# Nanobody mutants against an Aquificota CARD domain-containing protein

An isoleucine on a helix, set among lysines and glutamates, marks the site that this nanobody is modelled to cover on a CARD domain-containing protein from Aquificota. Every structure here is predicted, and every outcome is computed from those interfaces rather than measured.

Target sequence: MLRDENLKALAREKFHHFKTLEKKHQELDDIIDKMEKKRVLTPQEEVELEKLKKERLRLRDEMLLLMKKAKEESEK

Starting nanobody: QLQLVESGGGLVQAGGSMRLSCAASGTGFISSMGWHRQAPGKQRELVAKIIYSNQSYDDSVKGRFTISRDNTKNTVYLQMNSLKVEDTAVYYCAAANRPGEPFTYWGQGTQVTVSS

A model of the two together, with the target as the first chain:
């Protein structure tokens, strides 16, 4: 999971845009959490929630890729 | 390609209200729209953002400003109430195609001047 704080710190040092990805990921996560706490979503809100989750996943995958690259560079 | 056109700026007395509009023209879906402002000698700052139907605001404008959008027209509005002299700035409309994406489309800006 994306919970290795030491590896995140390394990625922040190596890649300037990593912090931007973290901020955007957190922003979407907060919105998704709010929407999932609602008792009932409209059909439009369900579509929006799915799109938000898809974008959050895309950001997570990009962050994981940079973390992997940072680890590999530090082990050379 | 997306073009953004702001309207509604002008001169208003402190304590007054003003509504800004921003119409987006072009093809494609817009997930996020927002308003930024730039006062003389200051950096441009985010004022309000709407991602689909989810609003967020800078602390300096909470309770006074309201962002809304009309999805049928790809138009975003900023209702500004209880205006203060420090709200004086050029206000810019901005948009992004996807949530989580930085704003890449910007309007020309509209001047809002709040007089005491």
């Amino acid at each position: 999971m994306l919970r290795d704080e030491n590896l995140k710190a390394l990625a922040r040092e190596k890649f300037h845009h990593f912090k931007t990805l973290e901020k955007k990921h957190q922003e979407l996560d907060d919105i998704i959490d709010k929407m999932e706490k609602k008792r009932v979503l409209t059909p439009q809100e369900e579509v929006e929630l799915e799109k938000l989750k898809k974008e959050r996943l895309r950001l997570r995958d990009e962050m994981l890729l940079l973390m992997k690259k940072a680890k590999e560079e530090s082990e050379k | 390609q997306l073009q953004l056109v702001e309207s509604g700026g002008g001169l208003v007395q402190a304590g007054g209200s003003m509504r800004l509009s921003c119409a987006a023209s072009g093809t494609g879906f817009i997930s996020s729209m927002g308003w930024h402002r730039q006062a003389p000698g200051k950096q441009r700052e985010l004022v309000a953002k709407i991602i689909y139907s989810n609003q967020s605001y800078d602390d300096s404008v909470k309770g006074r400003f309201t962002i809304s959008r009309d999805n049928t027209k790809n138009t975003v509005y900023l209702q500004m109430n209880s205006l203060k002299v420090e709200d004086t700035a050029v206000y810019y409309c901005a948009a992004a195609n996807r949530p989580g994406e930085p704003f890449t489309y910007w309007g020309q800006g509209t001047q809002v001047t709040v007089s005491s």

Numbering runs sequentially along each chain and follows no antibody scheme. In the starting binder's CDR2, Lys49 forms a salt bridge with target Glu27, close to the like charge of target Lys24. Binder Ile51 lies against target Glu27 and Ile31, and binder Tyr52 against target Glu48, Lys51 and Leu52. Ser53 and Asn54 of the same loop also reach the target, as do Arg98 and Pro99 of CDR3.

Each mutation is made in the binder and compared with the parent sequence, meaning the best design up to that point.

Mutant 1. Tyrosine in place of Asn54 is predicted to weaken binding. This CDR2 asparagine rests against target Ile31, whereas the mutant cannot be placed on the target with confidence, so no particular contact explains the loss. The parent sequence is unchanged.

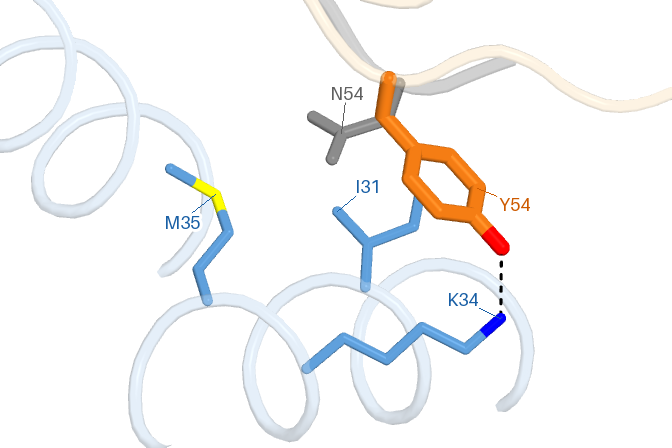
Tyrosine (orange) in place of binder Asn54 (gray), with target Ile31, Lys34 and Met35 in blue. Dashes in these pictures mark polar contacts in a single prediction; the discussion ignores those that don't recur across predictions.

Mutant 2. Asparagine in place of Ser53 ranks worse and is dropped. The serine, also in CDR2, hydrogen-bonds to target Glu48, and the mutant has no reliable pose. Asparagine can make hydrogen bonds too, so its greater size may be what suits the loop less well.

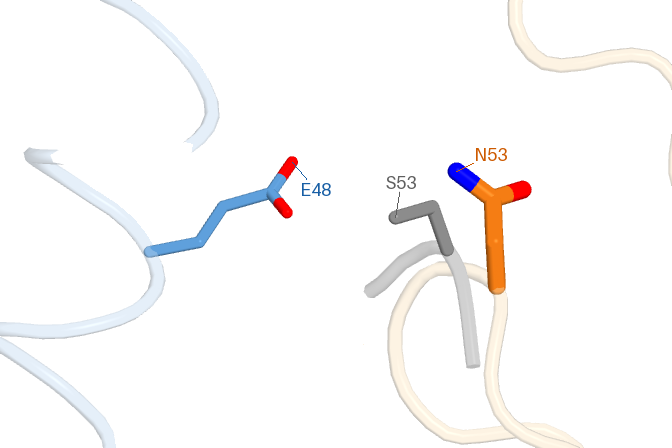
Asparagine in place of binder Ser53, with target Glu48.

Mutant 3. Serine in place of Phe29 outperforms the parent sequence in silico and is carried forward. Neither residue makes steady contact with the target from this CDR1 position. Removing the bulky ring may change how the loop sits, but the contacts offer no explanation.

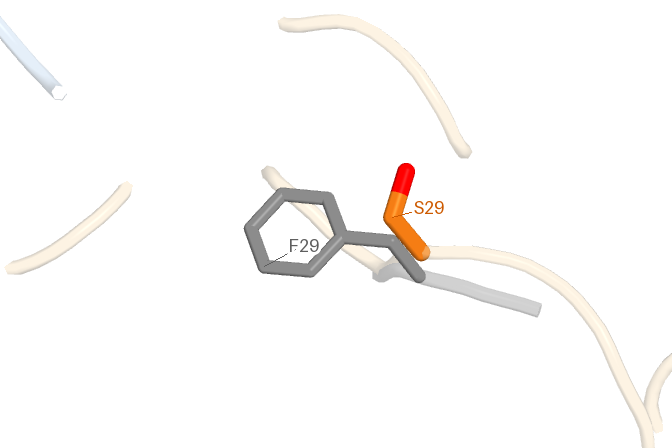
Serine in place of binder Phe29, with no target residue near enough to draw.

Mutant 4. Phenylalanine in place of Gly100 is computed to be highly unfavorable. The CDR3 glycine only grazes target Lys24, Leu28, Glu55 and Leu59, and with the ring added the prediction settles on no convincing complex. Glycine stays, and may offer a close fit or a backbone shape that larger residues cannot match.

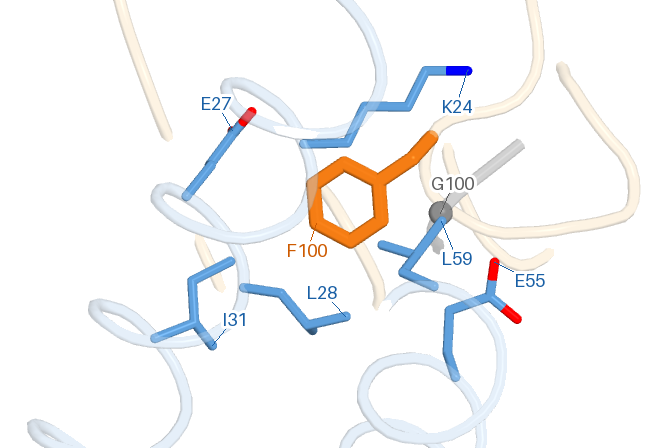
Phenylalanine in place of binder Gly100, among target Lys24, Glu27, Leu28, Ile31, Glu55 and Leu59.

Mutant 5. Proline in place of Thr104 is superior by the score and joins Ser29 in the parent sequence. This CDR3 position has no lasting target contact before or after. Proline restricts the backbone, so it may steady the loop, although the contacts cannot confirm this.

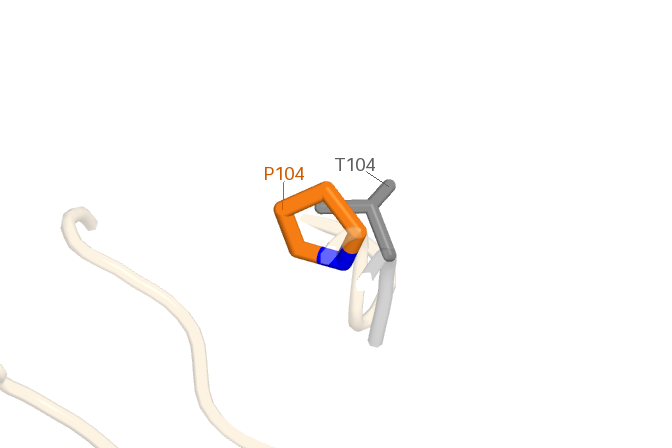
Proline in place of binder Thr104, with no target residue within drawing range.

Mutant 6. With tyrosine in place of Arg98, the design underperforms in silico, so arginine is kept. The arginine lies against target Glu55 and forms a salt bridge with it, despite the nearby positive charge of target Arg58. Tyrosine holds no steady contact, and losing the charge pair is the likely cost.

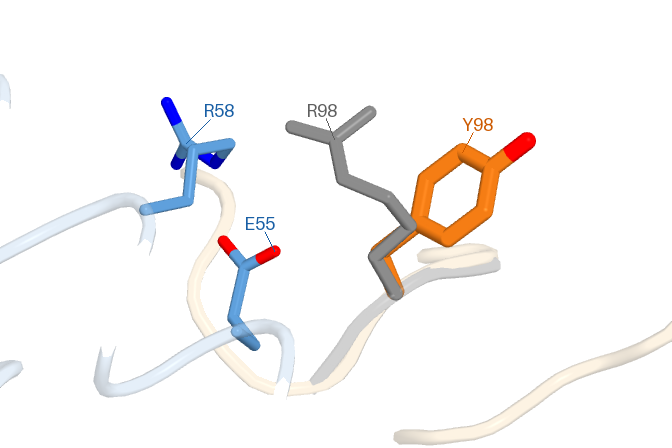
Tyrosine in place of binder Arg98, with target Glu55 and Arg58.

Mutant 7. Tyrosine in place of Asn54, now alongside Ser29 and Pro104, is predicted to strengthen binding and is adopted. Where asparagine meets only target Ile31, the ring extends across target Ile31, Lys34 and Met35. An aromatic face plausibly suits these nonpolar side chains and the hydrocarbon stem of the lysine. The same mutation ranks worse in mutant 1, so its effect appears to depend on the background, though the roles of Ser29 and Pro104 cannot be separated.

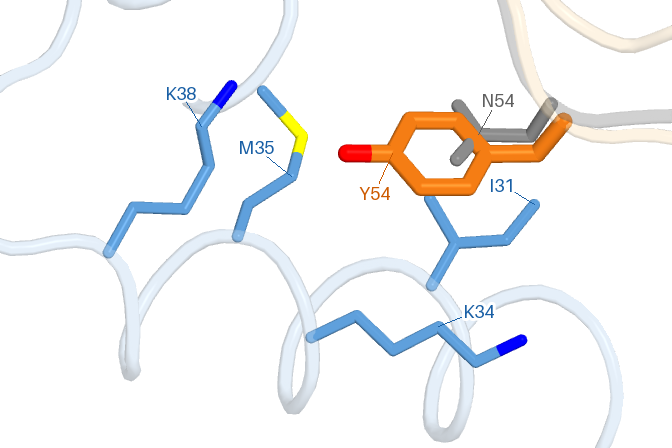
Tyrosine in place of binder Asn54, with target Ile31, Lys34, Met35 and Lys38.

Mutant 8. Valine in place of Lys49 ranks far worse and is discarded. Valine still touches target Glu27 but cannot form the lysine's salt bridge. Elsewhere, binder Leu46 gains contact with target Glu27, and binder Tyr54 hydrogen-bonds to target Lys38 and Glu45. Meanwhile binder Ile51, Tyr54 and Pro99 lose their packing against target Glu27, Lys34 and Glu55, respectively. The salt bridge may therefore help hold the whole interface in register.

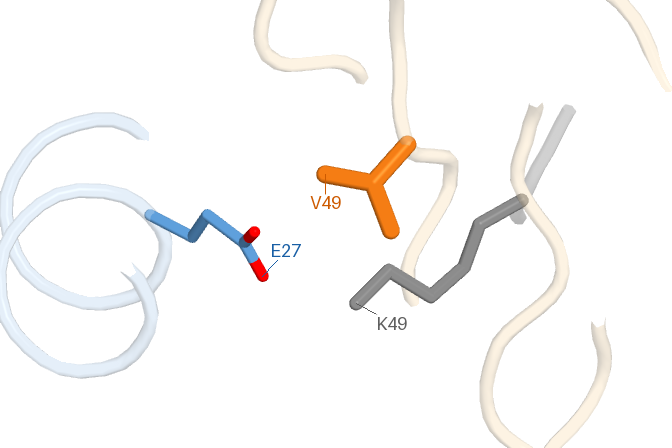
Valine in place of binder Lys49, with target Glu27.

Mutant 9. Lysine in place of Gly100 is predicted to weaken binding greatly. Glycine brushes target Lys24, Leu28 and Glu55, while the mutant yields no dependable pose. Lysine could in principle pair with that glutamate, but a long side chain probably fits poorly here, and glycine remains.

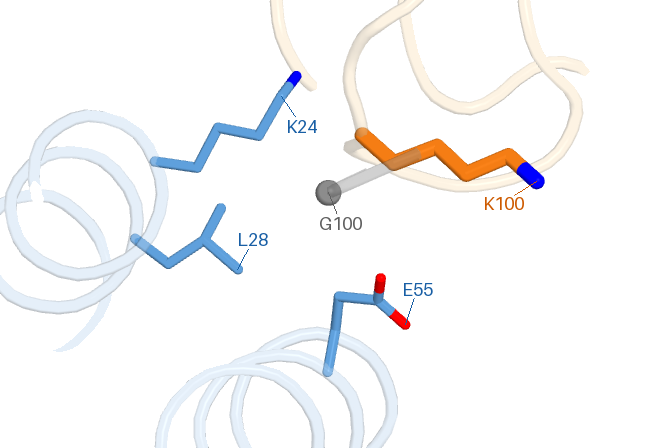
Lysine in place of binder Gly100, overlaid on the parent's pose, with target Lys24, Leu28 and Glu55.

Mutant 10. Isoleucine in place of Ser53 is far inferior by the score and is not kept. In the current parent sequence the serine no longer contacts the target steadily, and neither does isoleucine, so contacts do not account for the drop. Together with mutant 2, this suggests that the loop prefers a small residue here.

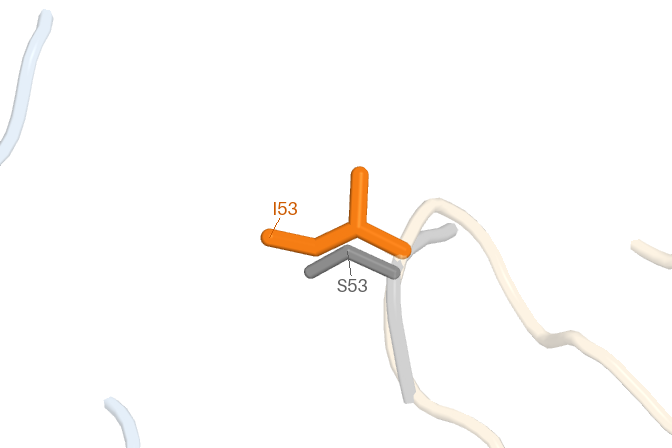
Isoleucine in place of binder Ser53, with no target residue close enough to show.

Mutant 11. Asparagine in place of Arg98 underperforms by a wide margin in silico. The parent's salt bridge to target Glu55 gives way to a complex too uncertain to interpret. A short, neutral amide presumably lacks both the reach and the charge for this pairing, and arginine is retained.

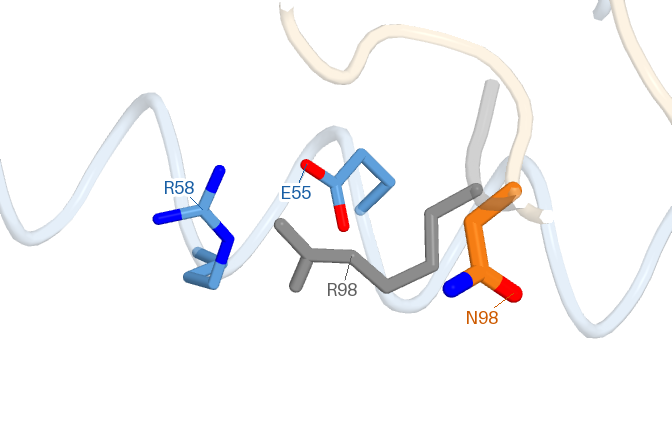
Asparagine in place of binder Arg98, overlaid on the parent's pose, with target Glu55 and Arg58.

Mutant 12. Lysine in place of Tyr54 is computed to be strongly unfavorable, so tyrosine stays. The ring covers target Ile31, Lys34 and Met35, whereas the lysine mutant finds no trustworthy placement. Lysine gives up the broad packing surface and may also be repelled by target Lys34 and Lys38.

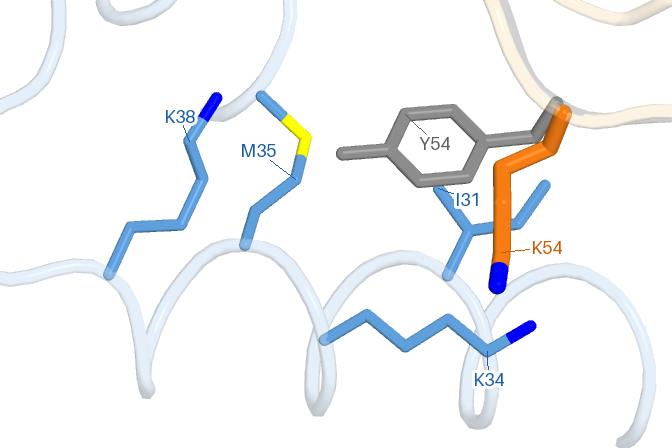
Lysine in place of binder Tyr54, overlaid on the parent's pose, with target Ile31, Lys34, Met35 and Lys38.

Mutant 13. Glutamate in place of Arg98 ranks much worse and is set aside. Reversing the charge might relieve repulsion from target Arg58, but it would also put an acid beside target Glu55, the arginine's partner. No reliable pose emerges, which fits the idea that pairing with Glu55 matters more than avoiding Arg58.

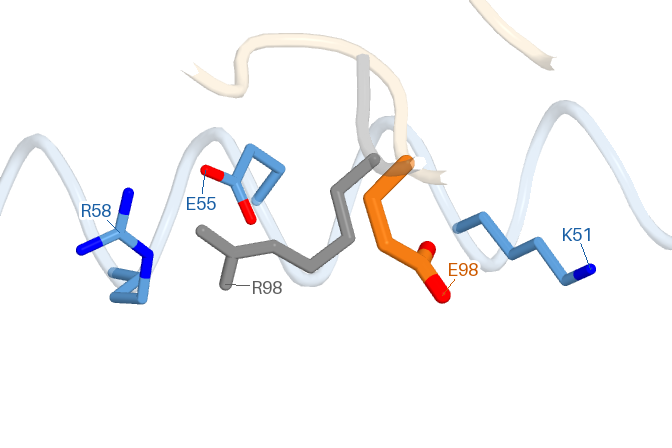
Glutamate in place of binder Arg98, overlaid on the parent's pose, with target Lys51, Glu55 and Arg58.

Mutant 14. Tyrosine in place of Gly100 is greatly inferior by the score, leaving the parent sequence as it is. The ring packs against target Lys24 and Glu55, which glycine only skims. However, binder Ile51 loses target Glu27 and binder Tyr54 loses target Lys34, suggesting that bulk in CDR3 disturbs the seating of CDR2.

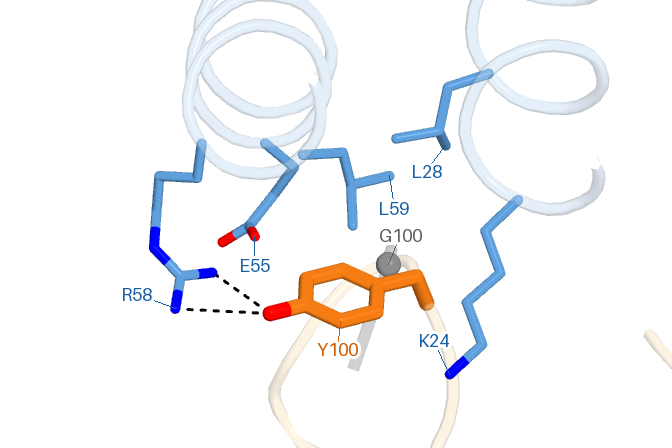
Tyrosine in place of binder Gly100, with target Lys24, Leu28, Glu55, Arg58 and Leu59.

Mutant 15. Phenylalanine in place of Gly100, this time with Pro104 and Tyr54 present, is again predicted to weaken binding sharply. Glycine's light touch becomes packing against target Lys24, Glu27 and Leu28, but binder Ile51 parts from target Glu27. As with tyrosine, the new contacts apparently do not repay the cost of fitting a ring, and glycine is kept.

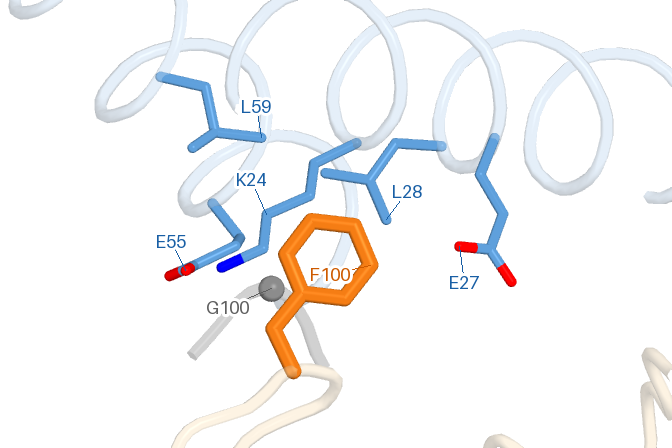
Phenylalanine in place of binder Gly100, with target Lys24, Glu27, Leu28, Glu55 and Leu59.

Mutant 16. Phenylalanine in place of Pro99 underperforms heavily in silico and is rejected. Proline sits against target Leu52 and Glu55, while the mutant's position on the target is uncertain. The compact proline probably both fits this surface and shapes the loop beside binder Arg98.

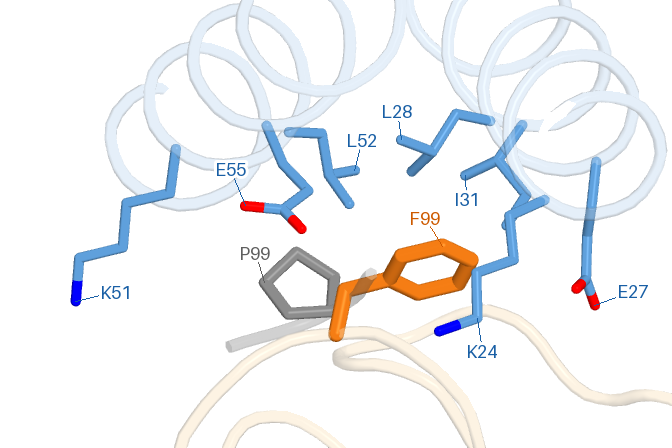
Phenylalanine in place of binder Pro99, with target residues including Leu28, Ile31, Leu52 and Glu55.

Mutant 17. Lysine in place of Tyr52 is computed to be very unfavorable and is not carried forward. The tyrosine rests on target Glu48 and Leu52, and the mutant gives no credible complex. Although the glutamate might seem to invite a positive charge, aromatic packing appears to be worth more here.

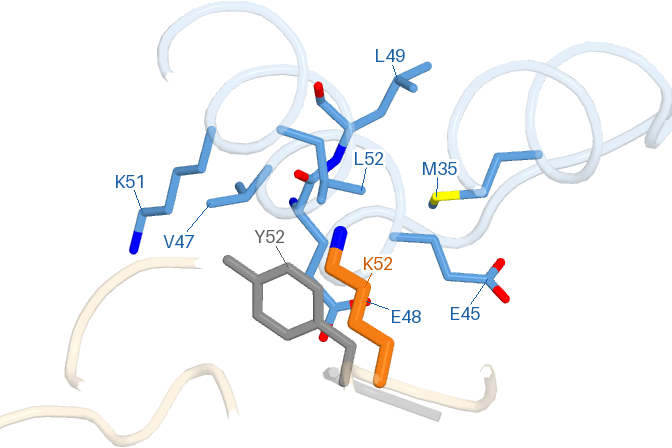
Lysine in place of binder Tyr52, overlaid on the parent's pose, with target residues including Glu48, Lys51 and Leu52.

The best design overall is mutant 7, with serine in place of Phe29, tyrosine in place of Asn54 and proline in place of Thr104. It ranks far better than the start, and its interface is predicted with moderate confidence.

Final nanobody: QLQLVESGGGLVQAGGSMRLSCAASGTGSISSMGWHRQAPGKQRELVAKIIYSYQSYDDSVKGRFTISRDNTKNTVYLQMNSLKVEDTAVYYCAAANRPGEPFPYWGQGTQVTVSS

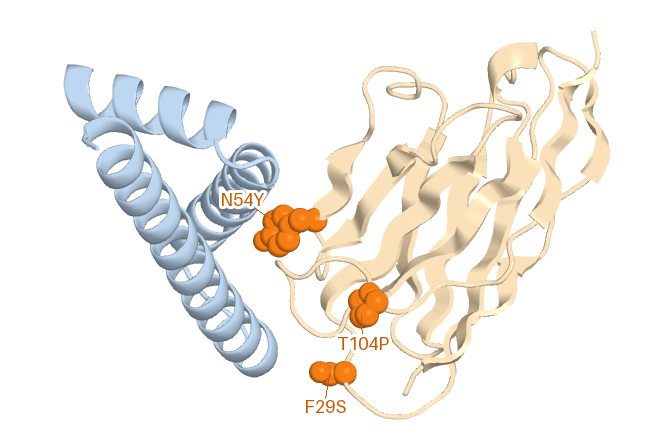
The final complex, with the target in pale blue, the binder in pale orange and the side chains that differ from the start as orange spheres.

On this mostly helical site, the predictions favor nonpolar packing supported by salt bridges. Binder Lys49 and Arg98 supply long, positive side chains for target Glu27 and Glu55. Binder Ile51 and Tyr54 cover target Ile31, with the tyrosine extending to target Lys34 and Met35, while the binder's aromatic Tyr52 and compact Pro99 meet target Leu52.

In the binder's loops, the predictions also favor serine at 29 and 53 and proline at 104, none in steady contact with the target, and Tyr54 shows its advantage only in the background carrying Ser29 and Pro104. They argue against removing the positive charge at binder position 49 or 98, exchanging either interface tyrosine for lysine, and adding bulk at Ser53, Pro99 or Gly100, even where a larger residue makes new contacts.